The target is a phosphoribosyltransferase.

Target sequence: MESVIWDKYIHLLNEIQFEDFDLIVAIGSGGIIPAAFIQKKLNIPMRIININYRDPSHKPKYDDAVLLEEKGFPMKNKKILLVDDVSRTGKTLKKAKKYLNGNIIKTFTINGEGDYSFYNQEECLLMPWASIRVVK

Starting antibody Fv, numbered sequentially along each chain: VH: QVQLTESGPGLVAPSQSLSITCTVSGFTHTSYDAHWVRQPPGKGLEWLVVIQSDGDKDYNSALKSRLSISKDNSKSQVFLKMNSLQTDDTAMYYCARGTTMDYWGQGTTLTVSS VL: DIELTQSPATLSVTPGDSVSLSCRASQSVSFLLHWYQQKSHESPRLLIKYADVRVSGIPSRFSGSGSGTDFTLSINSVETEDFGMYFCQQSKGDSRTFGGGTKLEIK

Predicted structure:
């Protein structure tokens, strides 16, 4: 089961003719695994950003992109492939594009709207990595 | 604008050979598989041959002895040759690109008739 | 070679009906099964690739399912522009074979 889903994703990835990009930006955490697979194909640098588009307990912040690492994002005049696993409303991708302003941005999703995608369907996909247990 | 355009002789006598050209534009043709598929009038689709992006080729096993496929990368062209034509080779001949044949030409008609 | 058998050969339906088209392979093709539509006097058009992946621009009323040897193309609420021929095609073997087709026609 899982090896078939991975193999299908590899087939889908190999069919995509990506434009030339300078950088991959993964939206953590959902975008990290897809971005790593794409990085293997494109062989370009990858960065991770974390965007919290809502505060589940309170709303004092978390509408802005938050870098996973400490230092600023030195991004002007780059062509960026922005990666997430699922896009339903496009809100996360829209916020990420705002944070990355000053660059040319194309998007990838496994399921949802994007410049590139594997699926664009209402039904949820079970990701092959969903069975990975989180450790304490 | 991905485009594939087939061109061929239209009418050929039995026992002769077919040569059809697919001219492609709007994509890097060396990055994609190229297929030939035919369709006799009023009938279904018959896959003939592929030249893969890496140059490997696969053939319809029943027709392999009569088929050849090649590319000219400088002209963005893919060629089909088929020998020993008979009247049942009369069909529309299509070229298509990609592992899953996501773009097709309009086709070119071949009639084999004495 | 891997033989694909499509059934039924003809489906006669009224617009608004939902239909299922069957494709059965003589041996497993895993997920390597694709669906094409061909309207009268047109080139084939890829609808579904890899059993269940809808191609960009294809209406959501089309969906695919199945794996191994048994595959289905579903059309929910058939529209008048959907009438025509439907072909399955496998890419597991060296020879890429098409099924014989199912004709979708107005009742």
């Amino acid at each position: 089961m899982e090896s078939v889903i991975w193999d299908k994703y590899i087939h889908l990835l190999n069919e995509i003719q990506f434009e030339d990009f300078d950088l991959i930006v993964a939206i953590g955490s959902g975008g990290i695994i897809p971005a790593a697979f794409i990085q293997k194909k494109l062989n370009i640098p990858m960065r991770i950003i974390n965007i919290n588009y809502r505060d589940p307990s309170h709303k004092p912040k978390y509408d802005d992109a938050v870098l996973l690492e400490e230092k600023g994002f030195p991004m002007k005049n780059k062509k960026i492939l922005l990666v997430d696993d699922v896009s339903r409303t496009g809100k996360t991708l829209k916020k990420a594009k705002k944070y990355l302003n000053g660059n040319i941005i194309k998007t990838f999703t496994i399921n949802g709207e994007g410049d590139y995608s594997f699926y664009n369907q209402e039904e949820c996909l079970l990701m092959p990595w969903a069975s990975i247990r989180v450790v304490k | 604008q991905v485009q594939l355009t087939e061109s061929g002789p239209g009418l050929v006598a039995p026992s002769q050979s077919l040569s059809i050209t697919c001219t492609v534009s709007g994509f890097t043709h060396t990055s994609y598989d190229a297929h030939w598929v035919r369709q006799p009038p009023g009938k279904g689709l018959e896959w003939l041959v592929v030249i893969q992006s890496d140059g490997d080729k696969d053939y319809n096993s029943a027709l392999k002895s009569r088929l050849s496929i090649s590319k000219d990368n400088s002209k963005s062209q893919v060629f089909l040759k088929m020998n020993s034509l008979q009247t049942d080779d009369t069909a529309m001949y299509y070229c298509a690109r990609g592992t899953t044949m996501d773009y097709w030409g309009q086709g070119t008609t071949l009639t084999v008739s004495s | 070679d891997i033989e694909l058998t499509q059934s039924p050969a003809t489906l006669s339906v009224t617009p608004g009906d939902s239909v299922s088209l069957s494709c059965r392979a003589s041996q497993s093709v895993s997920f390597l099964l694709h669906w094409y539509q061909q309207k009268s006097h047109e080139s084939p058009r890829l609808l579904i690739k890899y059993a269940d992946v809808r191609v960009s621009g294809i209406p959501s009323r089309f969906s695919g399912s199945g794996s191994g040897t048994d595959f289905t193309l579903s059309i929910n609420s058939v529209e008048t522009e959907d009438f025509g021929m439907y072909f399955c095609q496998q890419s597991k073997g060296d020879s890429r074979t098409f099924g014989g087709g199912t004709k979708l026609e107005i009742k």

All structures and binding outcomes here are computed predictions, not measurements.

In the first trial, what is the expected effect of H:p.Thr100Ile + L:p.Phe31Val + L:p.Asp52Ser on binding (H: marks the antibody's heavy chain, L: its light chain, and target residues have no prefix)? Binding is expected to diminish sharply, so the starting design remains the reference, the best so far. There, H:Thr100 in CDR-H3 hydrogen-bonds to Glu15, L:Phe31 in CDR-L1 lies against Val4, Asp7, Lys8 and His11, and L:Asp52 in CDR-L2 forms a salt bridge with Lys8 and a hydrogen bond with Tyr119. Removing a hydroxyl, a ring and a charge together leaves no reliable pose.

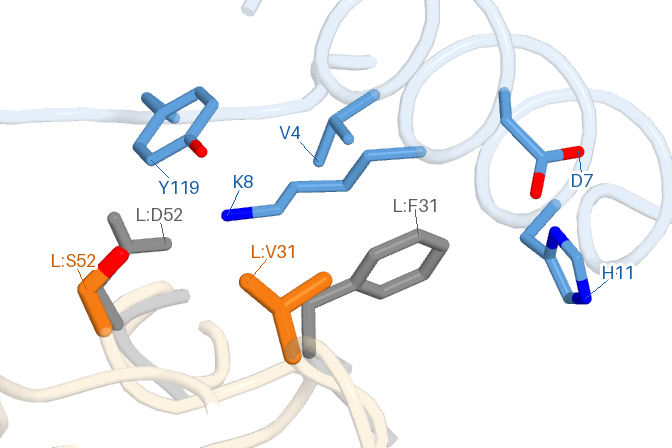
L:p.Phe31Val and L:p.Asp52Ser are overlaid on the earlier pose near Lys8, His11 and Tyr119, with old side chains gray, new ones orange and target residues blue. These views use one predicted model apiece and draw its polar contacts as dashes; the description keeps to bonds found in a majority of the models.

How does H:p.Ser31Asn + H:p.Asp54Asn + H:p.Thr99Pro rate: helpful, harmful or neutral? Helpful, in the prediction, and this becomes the reference. In CDR-H1, H:Ser31 only grazed Gln17, whereas the longer H:Asn31 packs and hydrogen-bonds there, as suits two amides. H:Pro99 rests on Glu15, which threonine hardly reached. H:Asn54 makes no lasting contact, and the credit cannot be divided.

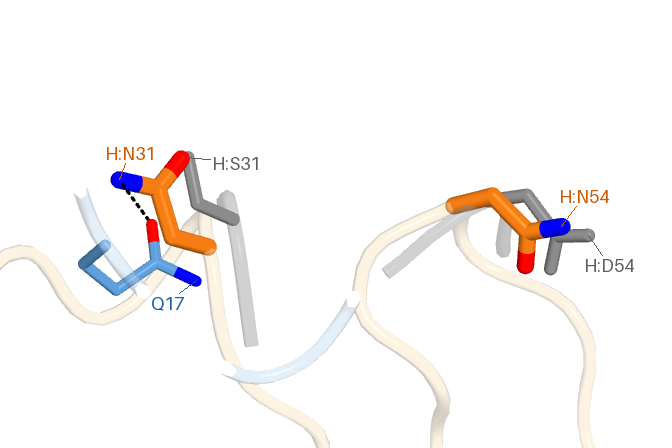
H:p.Ser31Asn and H:p.Asp54Asn are shown with Gln17.

What is your best estimate of binding with H:p.Pro99Leu + H:p.Thr100Ile + L:p.Lys49Arg + L:p.Tyr50Arg? Much weaker, by this estimate, with no dependable pose. All four original residues touched Glu15, the framework residue L:Lys49 through a salt bridge. L:Tyr50 in CDR-L2 packed along Lys8, His11, Leu12 and Glu15, hydrogen-bonding to Glu15 and, through backbone, to Lys8. Arginine may complement glutamate, but probably cannot replace that ring.

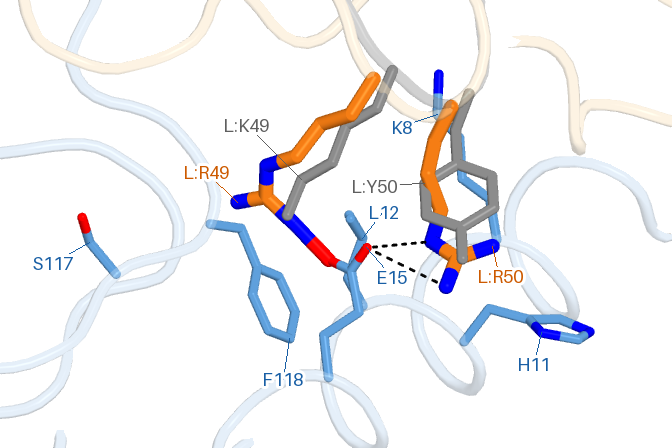
L:p.Tyr50Arg and L:p.Lys49Arg are shown near Lys8, His11, Leu12 and Glu15.

Consider H:p.Asn31Thr + H:p.Pro99Arg + L:p.Tyr50Asn + L:p.Asp52Leu: does it raise, lower or preserve binding? It roughly preserves predicted binding, and the reference stays. The pose, however, changes. H:Arg99 leaves Glu15 for Asn120, Gln121 and Glu122, while L:Asn50 packs on Tyr119 and hydrogen-bonds to Gln121 and the Asn120 backbone. H:Thr31 and L:Leu52 only brush the target. New polar contacts seem to offset those lost.

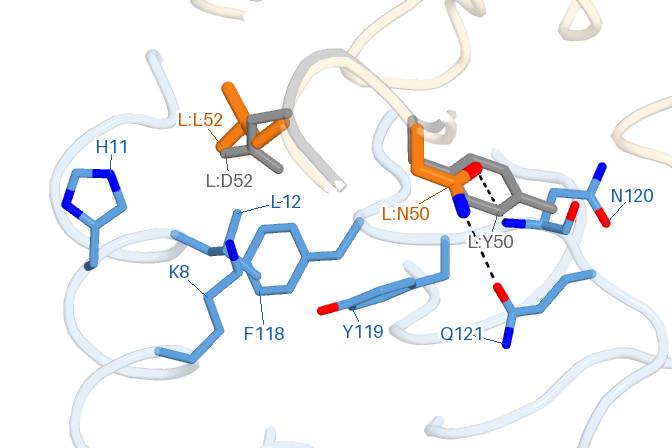
L:p.Tyr50Asn and L:p.Asp52Leu are shown near Lys8, Tyr119, Asn120 and Gln121, with the old binder laid onto the new pose.

Is the binder weaker or stronger with L:p.Phe31Trp + L:p.Tyr50Leu + L:p.Asp52Tyr? Far weaker, as modelled, and it is set aside. No convincing pose emerges. The hydroxyl that bonded to Glu15 and the charge that paired with Lys8 are both gone, and tryptophan may crowd the surface that L:Phe31 covered.

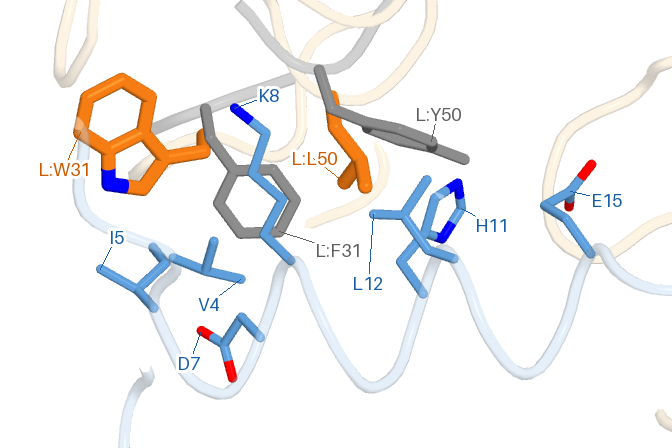
L:p.Tyr50Leu and L:p.Phe31Trp are shown near Val4, Lys8, His11 and Glu15.

Briefly, what should H:p.Pro99Gly + L:p.Ser30Gly + L:p.Leu32Ala + L:p.Val53Pro do to binding? It is expected to diminish it greatly, so the reference holds. The original residues packed on Glu15 (H:Pro99) and on Leu12 and Tyr119 (L:Val53), or skimmed Val4 (L:Ser30) and His11 (L:Leu32). The variant has no trustworthy pose, perhaps because glycines loosen the loops while proline constrains CDR-L2.

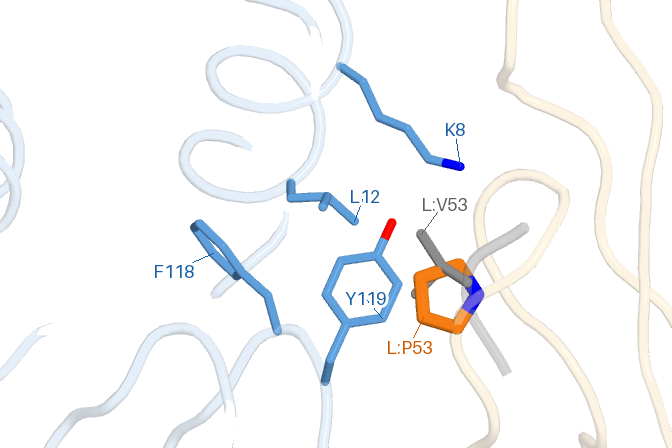
L:p.Val53Pro is shown near Leu12 and Tyr119.

Does H:p.Tyr32Leu + L:p.Phe31Met + L:p.Tyr50Gln help, hurt or make no difference? It hurts predicted binding badly and is dropped. The substitutions remove the ring of H:Tyr32, which lay on Gln17, and both light-chain rings along the target helix. Flexible replacements probably supply less well-shaped surface, and the pose becomes uncertain.

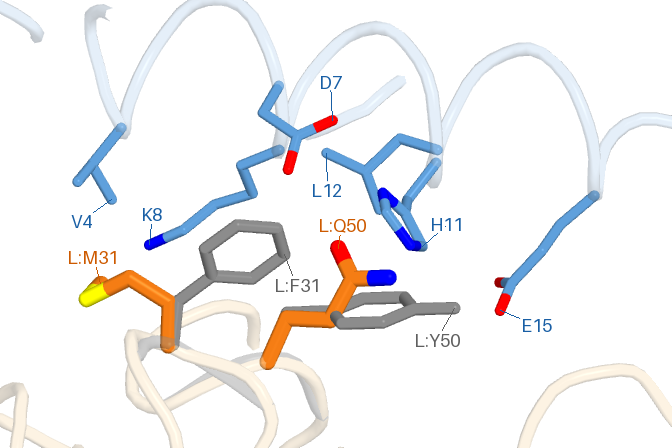
L:p.Tyr50Gln and L:p.Phe31Met are overlaid on the earlier pose near Lys8, His11 and Glu15.

Would you estimate that H:p.Asn31Leu + L:p.Phe31Tyr strengthens, weakens or preserves binding? It weakens it, by this estimate, and is not kept. L:Tyr31 adds hydrogen bonds to Asp7, His11 and the backbone of Asp7 and Lys8, but gives up Val4. H:Leu31, lacking an amide, loses the bond to Gln17 and scarcely reaches it. Extra hydrogen bonds in one place do not guarantee a better design.

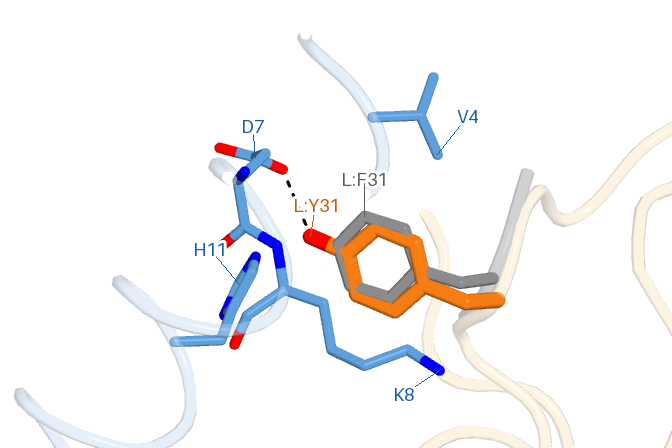
L:p.Phe31Tyr is shown with Val4, Asp7, Lys8 and His11.

Take H:p.Tyr32Val + L:p.Phe31Ser + L:p.Lys49Arg + L:p.Tyr50Asp: is binding raised, lowered or preserved? Predicted binding is lowered steeply, and the reference stands. The rings that met Gln17 and the helix give way to small side chains, and aspartate puts a negative charge where L:Tyr50 bonded to Glu15. Either could explain the absence of a credible pose.

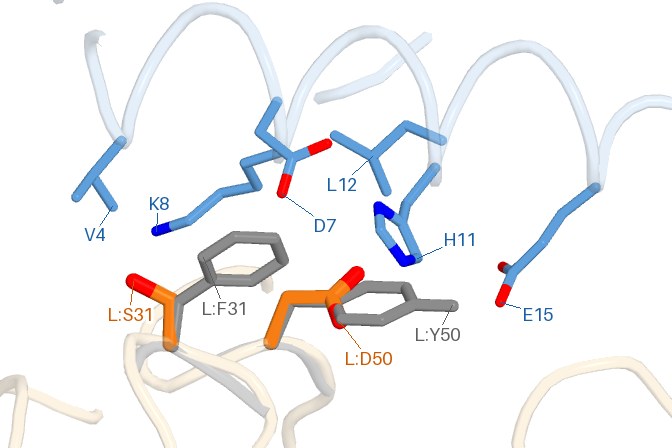
L:p.Tyr50Asp and L:p.Phe31Ser are overlaid on the earlier pose near Lys8, His11 and Glu15.

Weaker or stronger: the binder with H:p.Tyr32Leu + L:p.Ser30His + L:p.Tyr50Leu + L:p.Arg54Leu? Weaker, in the prediction, so it is discarded. L:Leu50 keeps His11, Leu12 and the backbone bond to Lys8, but loses Glu15. H:Thr100 now bonds to that glutamate, though H:Asp102 brings a like charge close. H:Leu32 still packs on Gln17, yet H:Asn31 lets go of it, and L:Phe31 leaves Val4. L:His30 and L:Leu54 lose their predecessors' faint contacts.

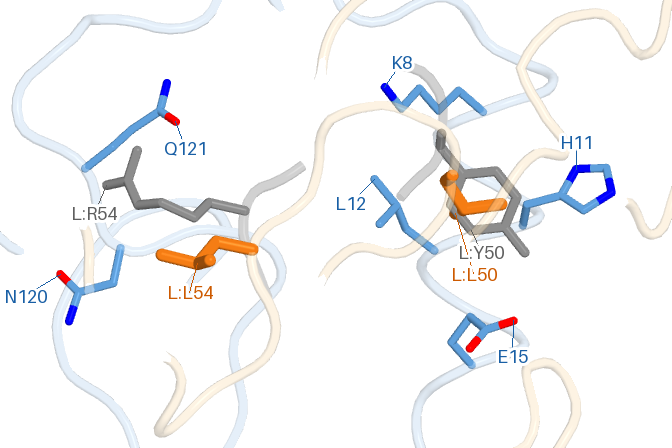
L:p.Tyr50Leu and L:p.Arg54Leu are shown near His11, Leu12, Glu15 and Gln121.

What effect is expected from H:p.Asn31Ser + H:p.Gln52His + H:p.Met101Leu + L:p.Lys92Tyr? Binding is expected to diminish, leaving the reference unchanged. Only H:Asn31 had a steady target contact, and the shorter serine hardly reaches Gln17. That loss is a plausible cause, even though H:Tyr32 gains a hydrogen bond to Gln17.

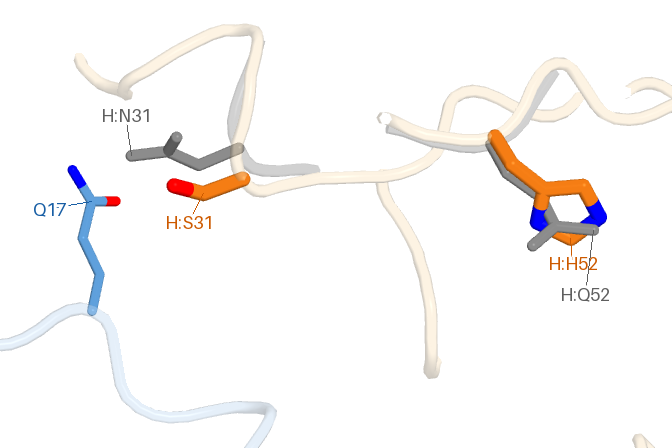
H:p.Asn31Ser and H:p.Gln52His are shown with Gln17.

How would you rate H:p.Asp58Asn + L:p.Leu32Phe? It helps predicted binding and becomes the reference. L:Phe32 packs on His11, which leucine only skimmed, and an aromatic ring is a natural partner for histidine. L:Tyr50 also gains a hydrogen bond to His11, while L:Phe31 loses Val4 and L:Lys49 loses its salt bridge to Glu15. H:Asn58 has no steady contact, so the new ring is the likelier contributor.

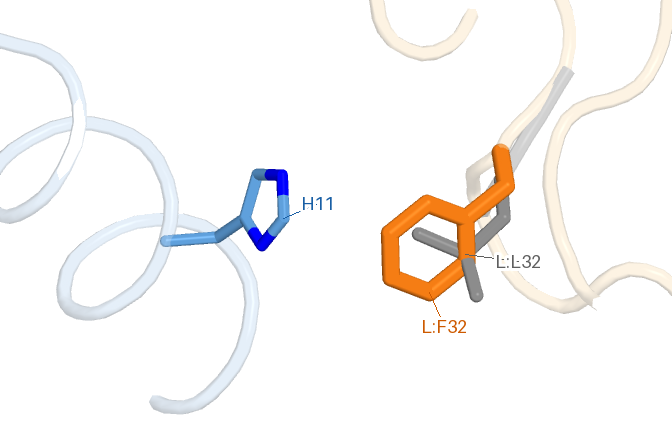
L:p.Leu32Phe is shown with His11.

By your best estimate, how does binding respond to H:p.Ala34Gly + H:p.Gln52Lys + L:p.Val55Met + L:p.Arg96His? It strengthens, by this estimate, and all four substitutions enter the reference. None of these positions steadily touches the target before or after, so the contacts do not explain the gain.

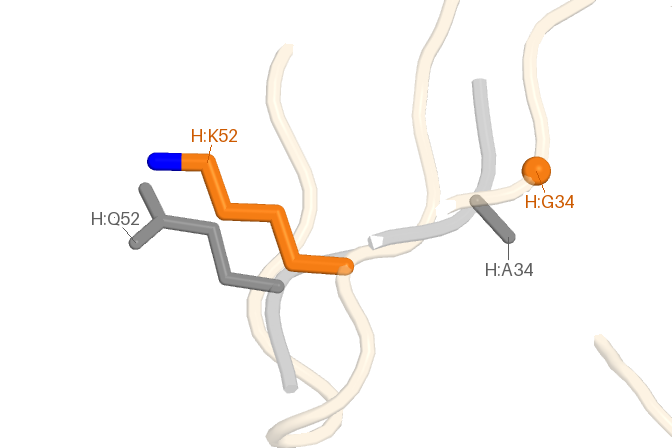
H:p.Ala34Gly and H:p.Gln52Lys are shown, with no target residue close enough to draw.

Consider H:p.Asn31Ile + H:p.Pro99Val + L:p.Tyr50Leu: does binding rise, fall or hold? It falls in the prediction, and the reference stays. H:Val99 still packs on Glu15, but H:Ile31 abandons Gln17, and L:Leu50 cannot make tyrosine's hydrogen bonds to His11 and Glu15. H:Tyr32 packing on Gln17 and a restored L:Lys49 salt bridge apparently fail to compensate.

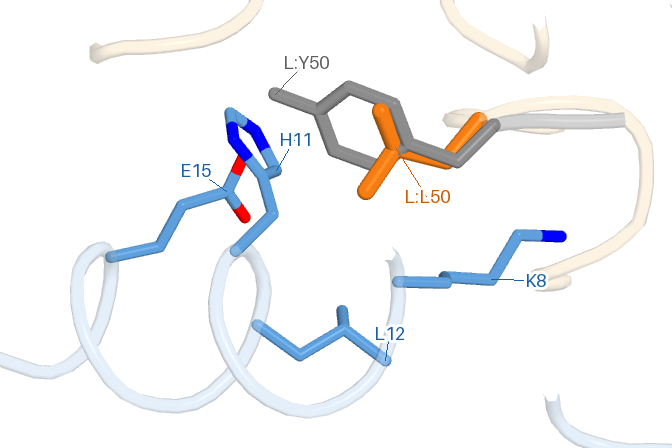
L:p.Tyr50Leu is shown with Lys8, His11, Leu12 and Glu15.

Is the binder with L:p.Asp52Gly + L:p.Val53Leu weaker or stronger? Much weaker, as computed, and it is not adopted. L:Leu53 reaches Leu12 as well as Tyr119, but glycine forfeits the salt bridge to Lys8 and the hydrogen bond to Tyr119. L:Tyr50 also stops packing on Lys8, and H:Asn31 loses its side-chain hold on Gln17, suggesting that the aspartate helps seat the wider interface.

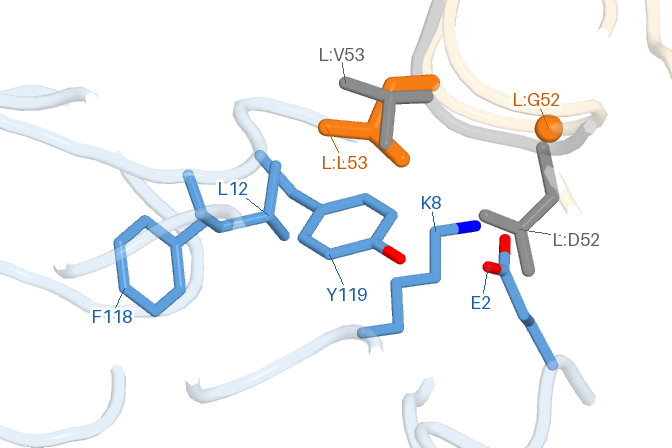
L:p.Val53Leu and L:p.Asp52Gly are shown near Lys8, Leu12 and Tyr119.

In short, what is expected of H:p.Asn31Gln + L:p.Tyr50Asp + L:p.Val53Ile? Binding is expected to diminish severely, so the reference remains. L:Asp50 retains hydrogen bonds to Lys8 and His11, but loses the ring's packing and probably repels nearby Glu15. H:Gln31 only brushes Gln17, so an amide alone seems insufficient without the right length. L:Ile53 extends its packing to Lys8 and Leu12 without rescuing the design.

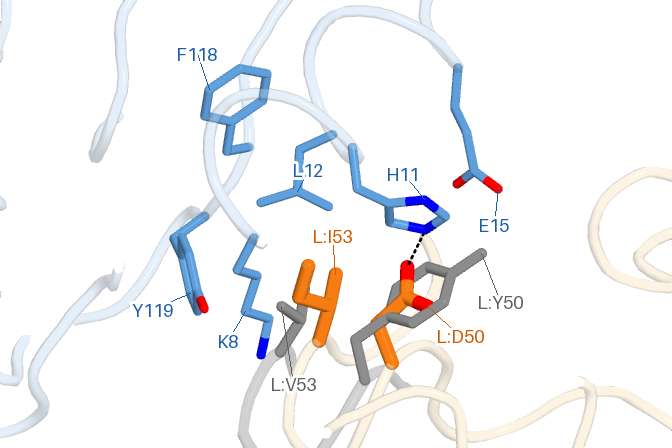
L:p.Tyr50Asp and L:p.Val53Ile are shown near Lys8, His11, Glu15 and Tyr119.

Is H:p.Asn31Ser + L:p.Phe32Leu helpful, harmful or neutral? Harmful to predicted binding, and it is not kept. Both positions revert to their starting residues, and the contacts with Gln17 and His11 fade to light touches. The L:Lys49 salt bridge to Glu15 returns, but seems to be worth less than what is lost.

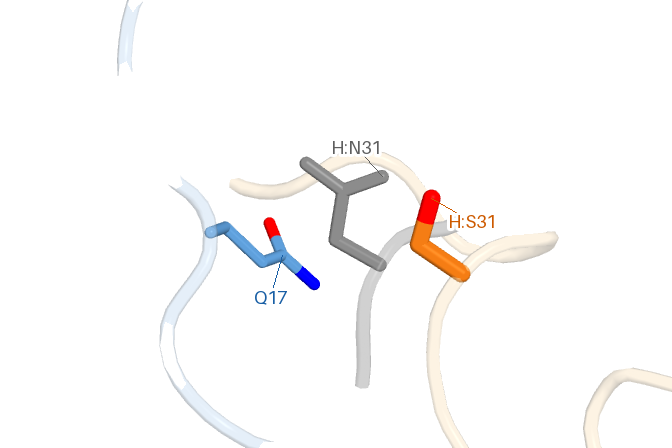
H:p.Asn31Ser is shown with Gln17.

The best design overall carries H:p.Ser31Asn + H:p.Ala34Gly + H:p.Gln52Lys + H:p.Asp54Asn + H:p.Asp58Asn + H:p.Thr99Pro + L:p.Leu32Phe + L:p.Val55Met + L:p.Arg96His. It is predicted to bind far better than the starting design, with a confidently modelled interface.

Final sequence: VH: QVQLTESGPGLVAPSQSLSITCTVSGFTHTNYDGHWVRQPPGKGLEWLVVIKSNGDKNYNSALKSRLSISKDNSKSQVFLKMNSLQTDDTAMYYCARGPTMDYWGQGTTLTVSS VL: DIELTQSPATLSVTPGDSVSLSCRASQSVSFFLHWYQQKSHESPRLLIKYADVRMSGIPSRFSGSGSGTDFTLSINSVETEDFGMYFCQQSKGDSHTFGGGTKLEIK

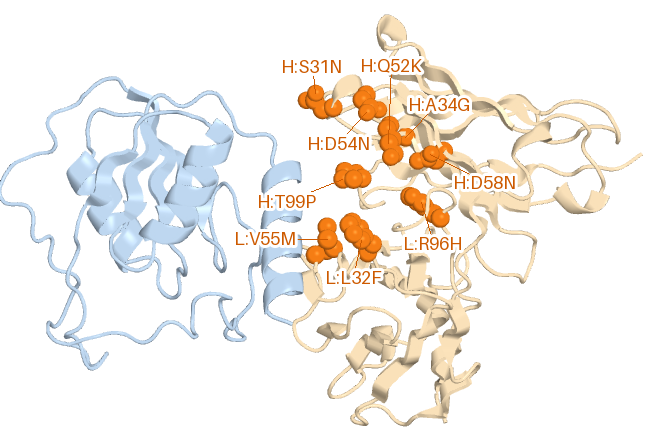
The whole final complex is shown with the target pale blue, the binder pale orange and side chains that differ from the start as orange spheres.

Every trial combined substitutions, so preferences at single positions are inferences. The predictions favor aromatic cover of the target helix: L:Phe31 across Val4, Asp7, Lys8 and His11, L:Phe32 on His11, and L:Tyr50 spanning Lys8 to Glu15 with hydrogen bonds to His11 and Glu15. They also favor an acidic L:Asp52 for Lys8 and Tyr119, a short amide at H:Asn31 for Gln17, and compact nonpolar side chains at H:Pro99 against Glu15 and L:Val53 against Tyr119. L:Arg54 adds a salt bridge to Glu123 in the final model, while the one from L:Lys49 to Glu15 appears dispensable.

In this pose, the predictions argue against trading the light-chain rings for small or flexible side chains, placing an acid beside Glu15, removing the charge that meets Lys8, or replacing the asparagine that holds Gln17.